The surface this nanobody covers combines a helical face bearing an exposed tryptophan, a neighboring acidic patch, and several surrounding loops. It belongs to a bacterial polymerase nucleotidyl transferase domain-containing protein. All structures and binding effects described here are predicted by computation, and none was measured in an experiment.

Target sequence: MVDESIVTVVRQYLQTLVERGIPVRYGVIFGSQASGHPNTWSDIDLLVVSPRFDYERRREDVNLLWHIAARTDSRIEPIAVGQRQFEEDDSSAIIEIARREGQKIPLAD

Starting nanobody: QVQLVESGGALVQPGGSLRLSCAASGFTPDFVASRWYRQAPGKEREWVAGISVIVNGIKYEDSVKGRFTISRDDARNTVYLQMNSLKPEDTAVYYCAKIYGDYGGERYKYWGQGTQVTVSS

Computed backbone of the complex, before any changes:
């Protein structure tokens, strides 16, 4: 299970993205935070799931994800993923790992 | 295809200094972040220092703060880690990584092969 302090900062990050115009459905924390032995300085691997990313993939969206990560918690390494893509894509190892081992983070409790 | 090569690792006495380099070659578009990591024997790889390009931000792990300095030279496509006041606890293989942004569930993060730093009396 992901540490509560990590969940809290990720939720804040996702909420900030929504405020900045990305229609985020949820995040998925994966990697060492979700399934390994994280230390204080481990990366926070995060899928940012949005239907926008099924249809429109813009560089400025990726830049905004990283801009907000740096201002919220610089350990966050975001990946933009479509909602249909997260549910259905069987060709991405990252998505498969996140489905199997990740922790879904809704925008609200 | 981006290739990263670390250099500068050596055997050094406690209190000594080393400068690590991470040189990129091949196609080198603008990166969004660069990181130095280290891995001691029997331990997990840990984050040491990072640059977040978009906000021009620099962060350090608590145990290296004040001793290590990350910097970059964009003309040479190189990121540096200046390591001062080295301690035996800093002994590890040091890796650099560069992140060029992600689209559609793909991560464009590249790693070097590592350079060994050994601090011993």
């Amino acid at each position: 299970m992901v540490d509560e302090s990590i969940v809290t900062v990720v939720r804040q990050y996702l909420q900030t993205l929504v405020e900045r115009g990305i229609p985020v459905r949820y995040g998925v924390i994966f990697g060492s935070q979700a399934s390994g032995h994280p230390n204080t300085w481990s990366d926070i691997d995060l899928l940012v799931v949005s239907p926008r990313f099924d249809y429109e993939r813009r560089r400025e969206d990726v830049n905004l994800l990283w801009h907000i990560a740096a201002r919220t918690d610089s350990r966050i390494e975001p990946i933009a993923v479509g909602q249909r893509q997260f549910e259905e894509d069987d060709s991405s190892a990252i998505i498969e790992i996140a489905r199997r081992e990740g922790q879904k983070i809704p925008l609200a409790d | 295809q981006v290739q990263l090569v670390e250099s500068g690792g050596a055997l050094v006495q406690p209190g000594g200094s080393l400068r690590l380099s991470c040189a990129a070659s091949g196609f080198t578009p603008d990166f969004v972040a660069s990181r130095w990591y280290r891995q001691a024997p029997g331990k997990e790889r840990e984050w040491v220092a990072g640059i977040s390009v978009i906000v021009n931000g620099i962060k350090y792990e608590d145990s290296v703060k004040g001793r290590f300095t990350i910097s970059r030279d964009d003309a040479r496509n190189t990121v540096y880690l200046q390591m001062n006041s080295l301690k035996p606890e800093d002994t590890a293989v040091y890796y650099c990584a560069k992140i060029y942004g992600d689209y559609g569930g793909e991560r464009y993060k590249y790693w070097g092969q590592g350079t060994q730093v050994t601090v011993s009396s």

Residues are numbered sequentially along each chain, not by an antibody scheme. Each mutant is made from, and compared with, the best design so far.

## R35E + R107H

What happens when the binder's Arg35 in CDR1 becomes glutamate and Arg107 in CDR3 becomes histidine? Computed binding goes down, so the starting design stays. Arg35 forms salt bridges with target Asp43 and Glu77, and Arg107 with target Asp45 and Glu77. The mutant cannot be placed reliably. Losing positive charge beside these acids is a plausible cause, though the two mutations cannot be judged separately.

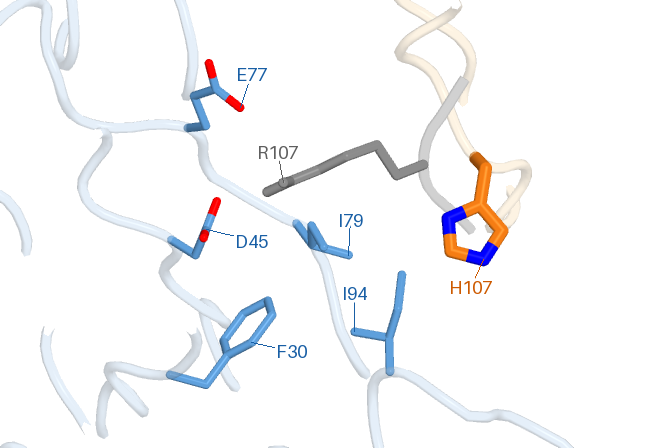
R107H, laid onto the earlier design's pose, with the old side chain gray, the new one orange, and target residues including Asp45, Glu77 and Ile79 blue. These views use one predicted model apiece and draw its polar contacts as dashes; the text counts only contacts that most of the models share.

## Y103E + G104S

Does it matter if CDR3 takes glutamate at 103 and serine at 104? Computed binding is about the same, and neither is kept. Binder Tyr103 only grazes target Arg59, and glutamate finds no steady partner. Binder Gly104's backbone hydrogen bond to target Gln85 gives way to faint serine contacts with Arg57 and Gln85.

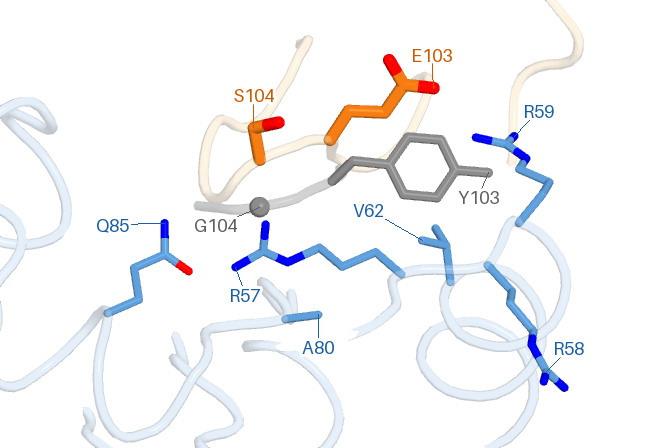
Y103E + G104S with target Arg57, Arg59 and Gln85.

## V55P + G104R

How does proline at 55 in CDR2 fare alongside arginine at 104? The pair is inferior by the score and is dropped. Binder Val55 originally rests against target His67 and Ala70, while Gly104 bonds to target Gln85. Without a dependable structure for the mutant, the contacts cannot show which mutation is responsible.

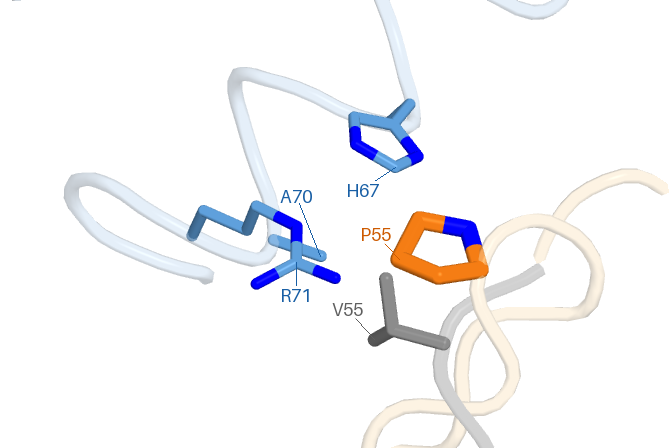
V55P with target His67, Ala70 and Arg71.

## S52I

What if Ser52 in CDR2 becomes isoleucine? This mutation is expected to help and is carried forward. Serine hardly reaches target Ala70, whereas isoleucine packs against both Ala70 and Trp66. A larger, nonpolar side chain probably suits this hydrophobic part of the helix.

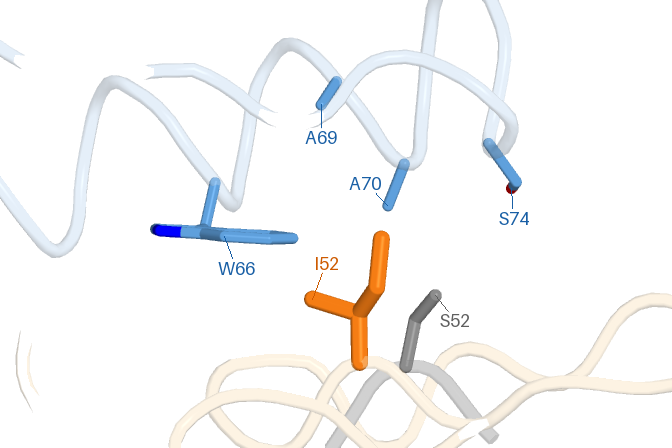
S52I with target Trp66, Ala69, Ala70 and Ser74.

## V32Y

How does tyrosine compare with valine at 32 in CDR1? Computed binding goes up, and V32Y joins S52I in the best design so far. Tyrosine keeps valine's contact with target Trp66 and adds Val62, suggesting that the ring covers more of the helix. Binder Ile52 also gains contact with target Ser74.

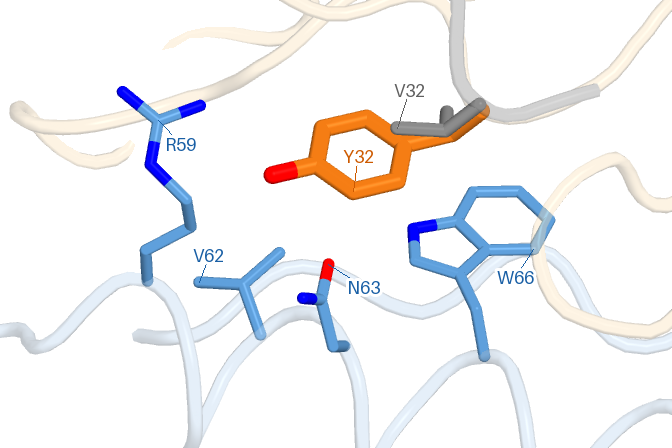
V32Y with target Val62, Asn63 and Trp66.

## G104R

What does arginine at binder position 104 do alone? The mutant is less likely to bind, by the model, so glycine stays. The backbone hydrogen bond to target Gln85 survives, but the new side chain lies against target Arg57. Both its bulk and the meeting of positive charges may count against it.

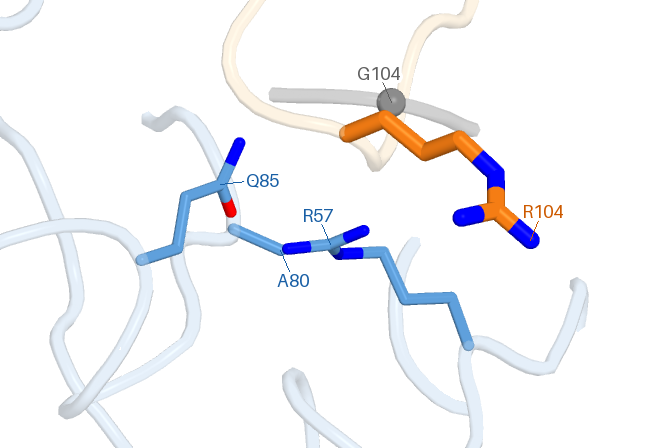
G104R with target Arg57, Ala80 and Gln85.

## I54V

Does trimming Ile54 in CDR2 to valine make a difference? The two are about level by the score, and isoleucine is retained. Both contact target Asn63, Trp66 and His67, so the extra carbon seems dispensable. New hydrogen bonds from binder Asp102 and Glu106 to target Ala80 and Ser92, respectively, bring no clear net gain.

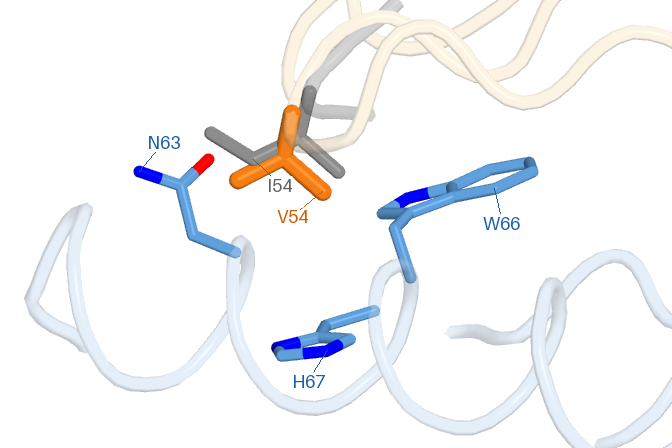
I54V with target Asn63, Trp66 and His67.

## G104W

And if binder Gly104 becomes tryptophan? Computed binding falls sharply, and the mutation is discarded. The backbone hydrogen bond moves from target Gln85 to Arg57, and binder Ile54 loses contact with target Trp66 and His67. With serine tolerated earlier and arginine unfavorable, this position appears to prefer small residues.

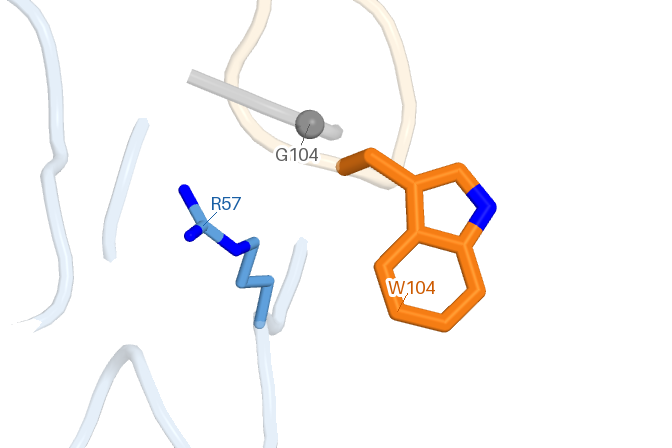
G104W with target Arg57.

## A33V

What follows from replacing Ala33 in CDR1 with valine? It is expected to hurt greatly, so alanine remains. Alanine's methyl group sits against target Trp66, and the mutant has no trustworthy modelled placement. A branched side chain may simply not fit there.

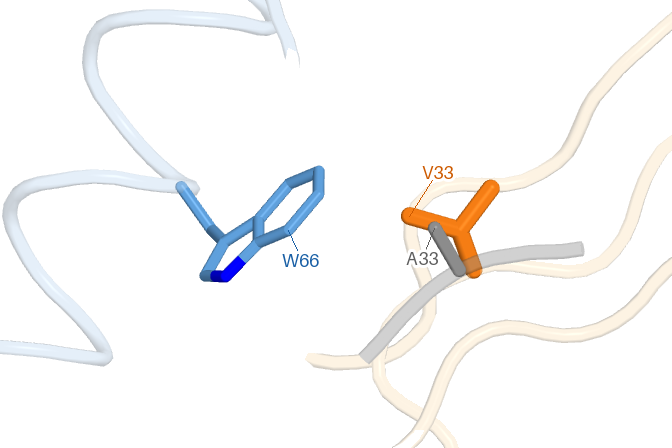
A33V with target Trp66.

## A33R

How does arginine fare at the same binder position? By the score it is far inferior, and it is rejected. Arg33 still touches target Trp66 and adds salt bridges to Asp43 and Glu77. However, binder Arg35 loses its bridge to target Glu77, and binder Tyr37 and Ile52 lose packing against target Asp43 and Trp66, respectively. As with valine, crowding is a likely cause: attractive new contacts can displace existing ones.

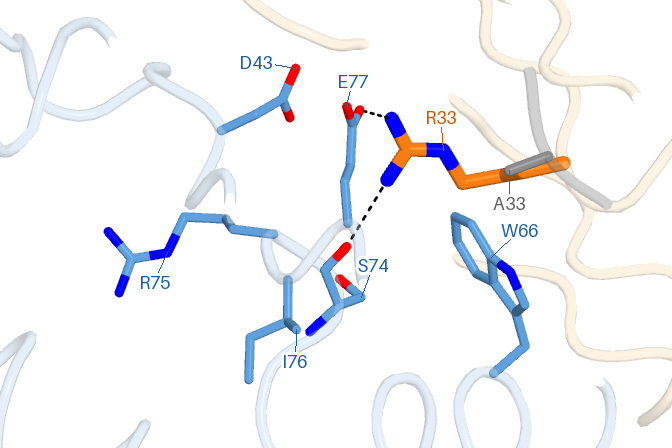
A33R with target Asp43, Trp66, Ser74 and Glu77.

## V55L

What comes of lengthening Val55 in CDR2 to leucine? Computed binding goes down, and valine is kept. In the best design so far, valine contacts target His67, while leucine also reaches Ala70 and Arg71. These added contacts do not explain the decline.

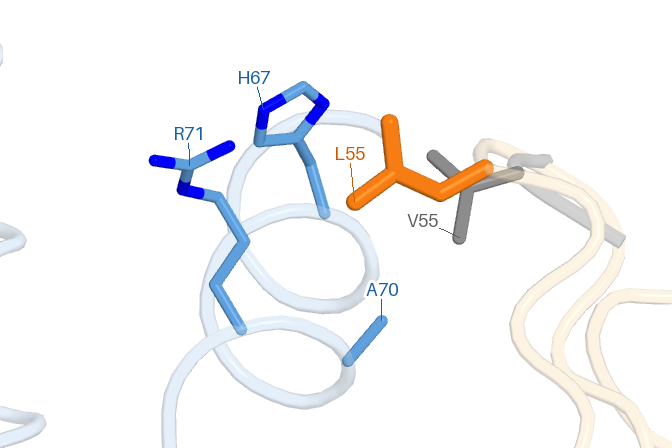
V55L with target His67, Ala70 and Arg71.

## V55I + R107H

What if the binder takes isoleucine at 55 and histidine at 107? By the model, this mutant is much less likely to bind and is set aside. Isoleucine adds target Ala70 to the His67 contact. Histidine, shorter than arginine and mostly neutral, loses the salt bridges to target Asp45 and Glu77 and the packing against Ile79. That loss is the likelier cause, although neither mutation is tested alone.

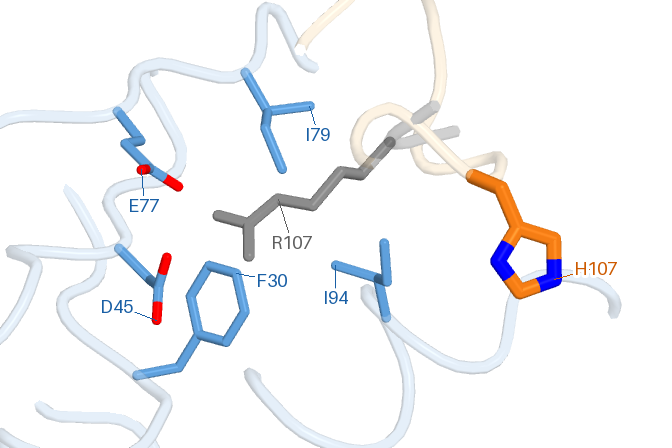
R107H with target Asp45, Glu77 and Ile79.

## Y32V + Y103D

What is the effect of returning binder position 32 to valine while putting aspartate at 103? Computed binding drops steeply, so both tyrosines stay. Val32 holds target Trp66 but loses Val62. Binder Asp103 makes a backbone hydrogen bond to target Arg57, which tyrosine only brushed. Undoing V32Y probably contributes, but aspartate's share is unknown.

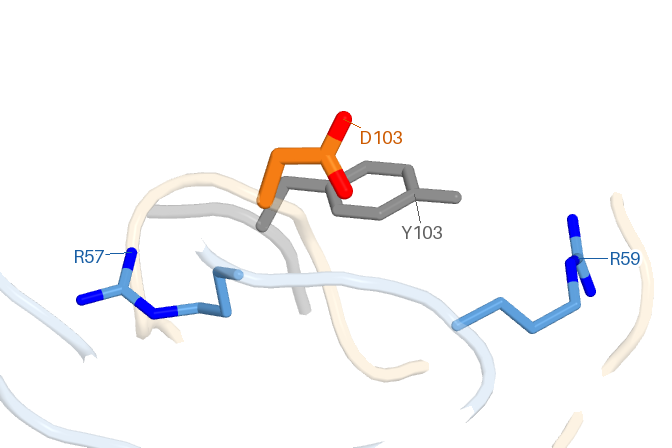
Y103D with target Arg57 and Arg59.

## K109Y

How does the design respond to tyrosine in place of Lys109 in CDR3? The mutation is expected to hurt badly and is not adopted. Lysine forms salt bridges with target Asp43 and Glu77, which a neutral ring cannot do. The mutant's position on the target is uncertain, so lost charge is an inferred cause.

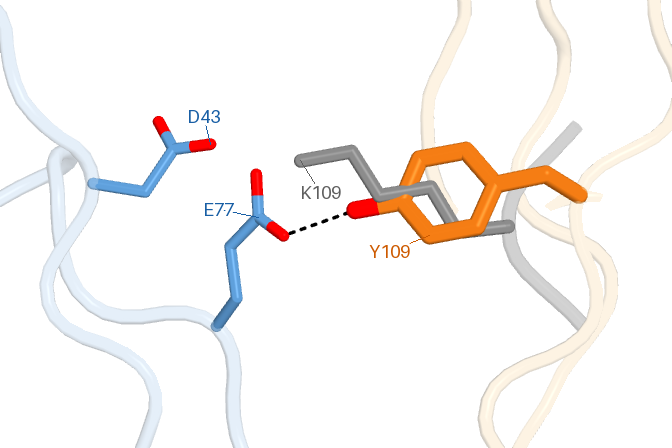
K109Y with target Asp43 and Glu77.

## E106L

What does swapping Glu106 in CDR3 for leucine do? Computed binding holds roughly steady, and glutamate stays. It has no consistent target partner, and leucine only skims target Ile79, Gln85 and Ser92. The position seems peripheral.

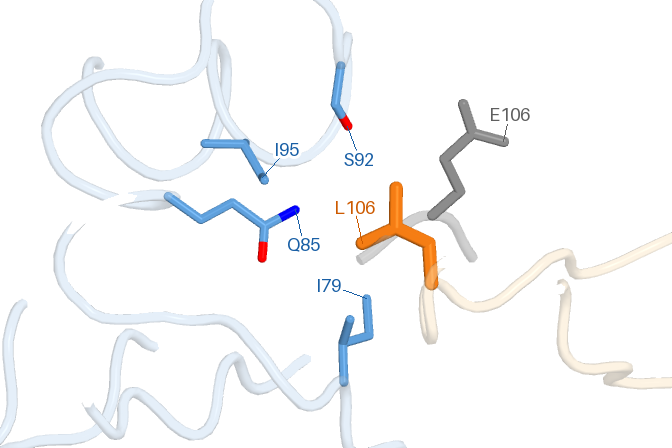
E106L with target Ile79, Gln85 and Ser92.

## K109V

What about valine at binder position 109? The mutant is far inferior by the score, leaving lysine in place. No reliable complex emerges. Valine and tyrosine differ widely in shape, yet both fare poorly, which points to the missing salt bridges with target Asp43 and Glu77.

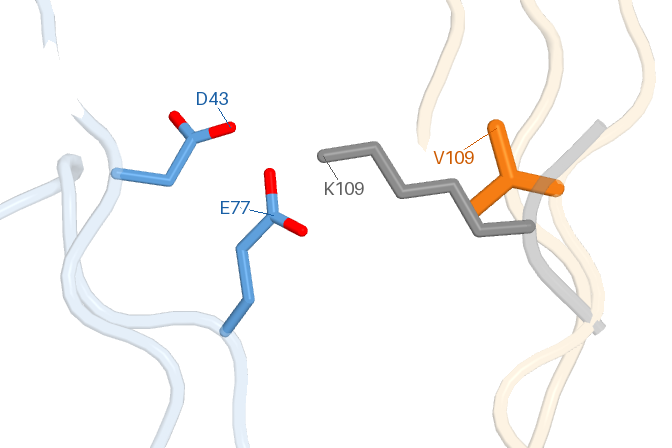
K109V with target Asp43 and Glu77.

## I99T + G101V

What happens when CDR3 takes threonine at 99 and valine at 101? The mutant is more likely to bind, by the model, and both mutations are kept. Threonine preserves isoleucine's packing against target Trp66 and Glu77 and adds a hydrogen bond to Glu77. Where glycine had no steady contact, valine meets target Val62 and Trp66, and its backbone bonds to Arg59. Binder Tyr32 also gains a hydrogen bond to target Asn63. Either mutation, or both, could account for the gain.

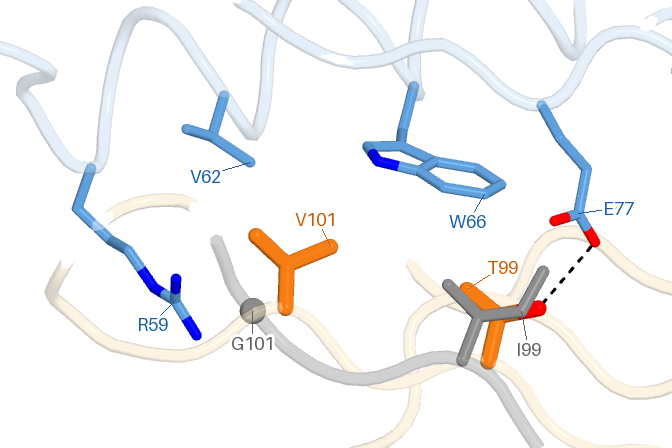
I99T + G101V with target Arg59, Val62, Trp66 and Glu77.

## What this target wants

The best design overall carries V32Y + S52I + I99T + G101V. It is far superior to the start by the score, and its interface is predicted with moderate confidence.

Final nanobody: QVQLVESGGALVQPGGSLRLSCAASGFTPDFYASRWYRQAPGKEREWVAGIIVIVNGIKYEDSVKGRFTISRDDARNTVYLQMNSLKPEDTAVYYCAKTYVDYGGERYKYWGQGTQVTVSS

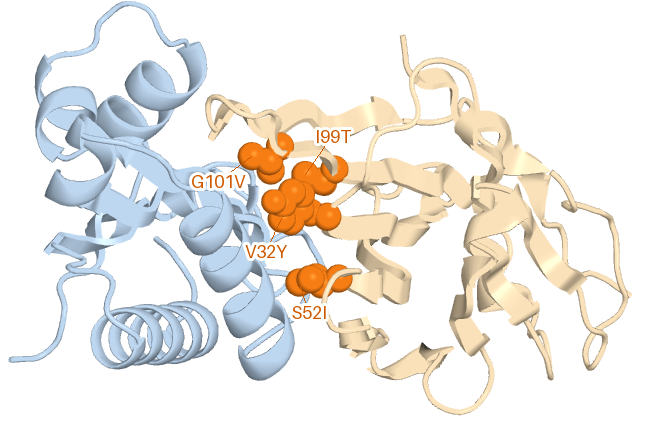
The whole final complex, with the target pale blue, the binder pale orange, and side chains that differ from the start as orange spheres.

The predictions favor positive charge facing the target's Asp43, Asp45 and Glu77, supplied by binder Arg35, Arg107 and Lys109. The evidence is clearest for Lys109, since the arginines change only in double mutants.

Around target Trp66, they favor closely fitted packing from the binder: tyrosine at 32, a small alanine at 33, isoleucine at 52, isoleucine or valine at 54, and valine at 55. Polar Thr99 and nonpolar Val101 are favored as a pair. Binder framework residues Tyr37 and Trp47 cover the target loop from Trp41 to Asp43, though no mutant tests them.

Binder position 106 appears more forgiving. The predictions argue against removing the positive charges at the acidic patch, enlarging Ala33, putting leucine at 55, or placing a bulky residue at 104, even when the mutation adds contacts of its own.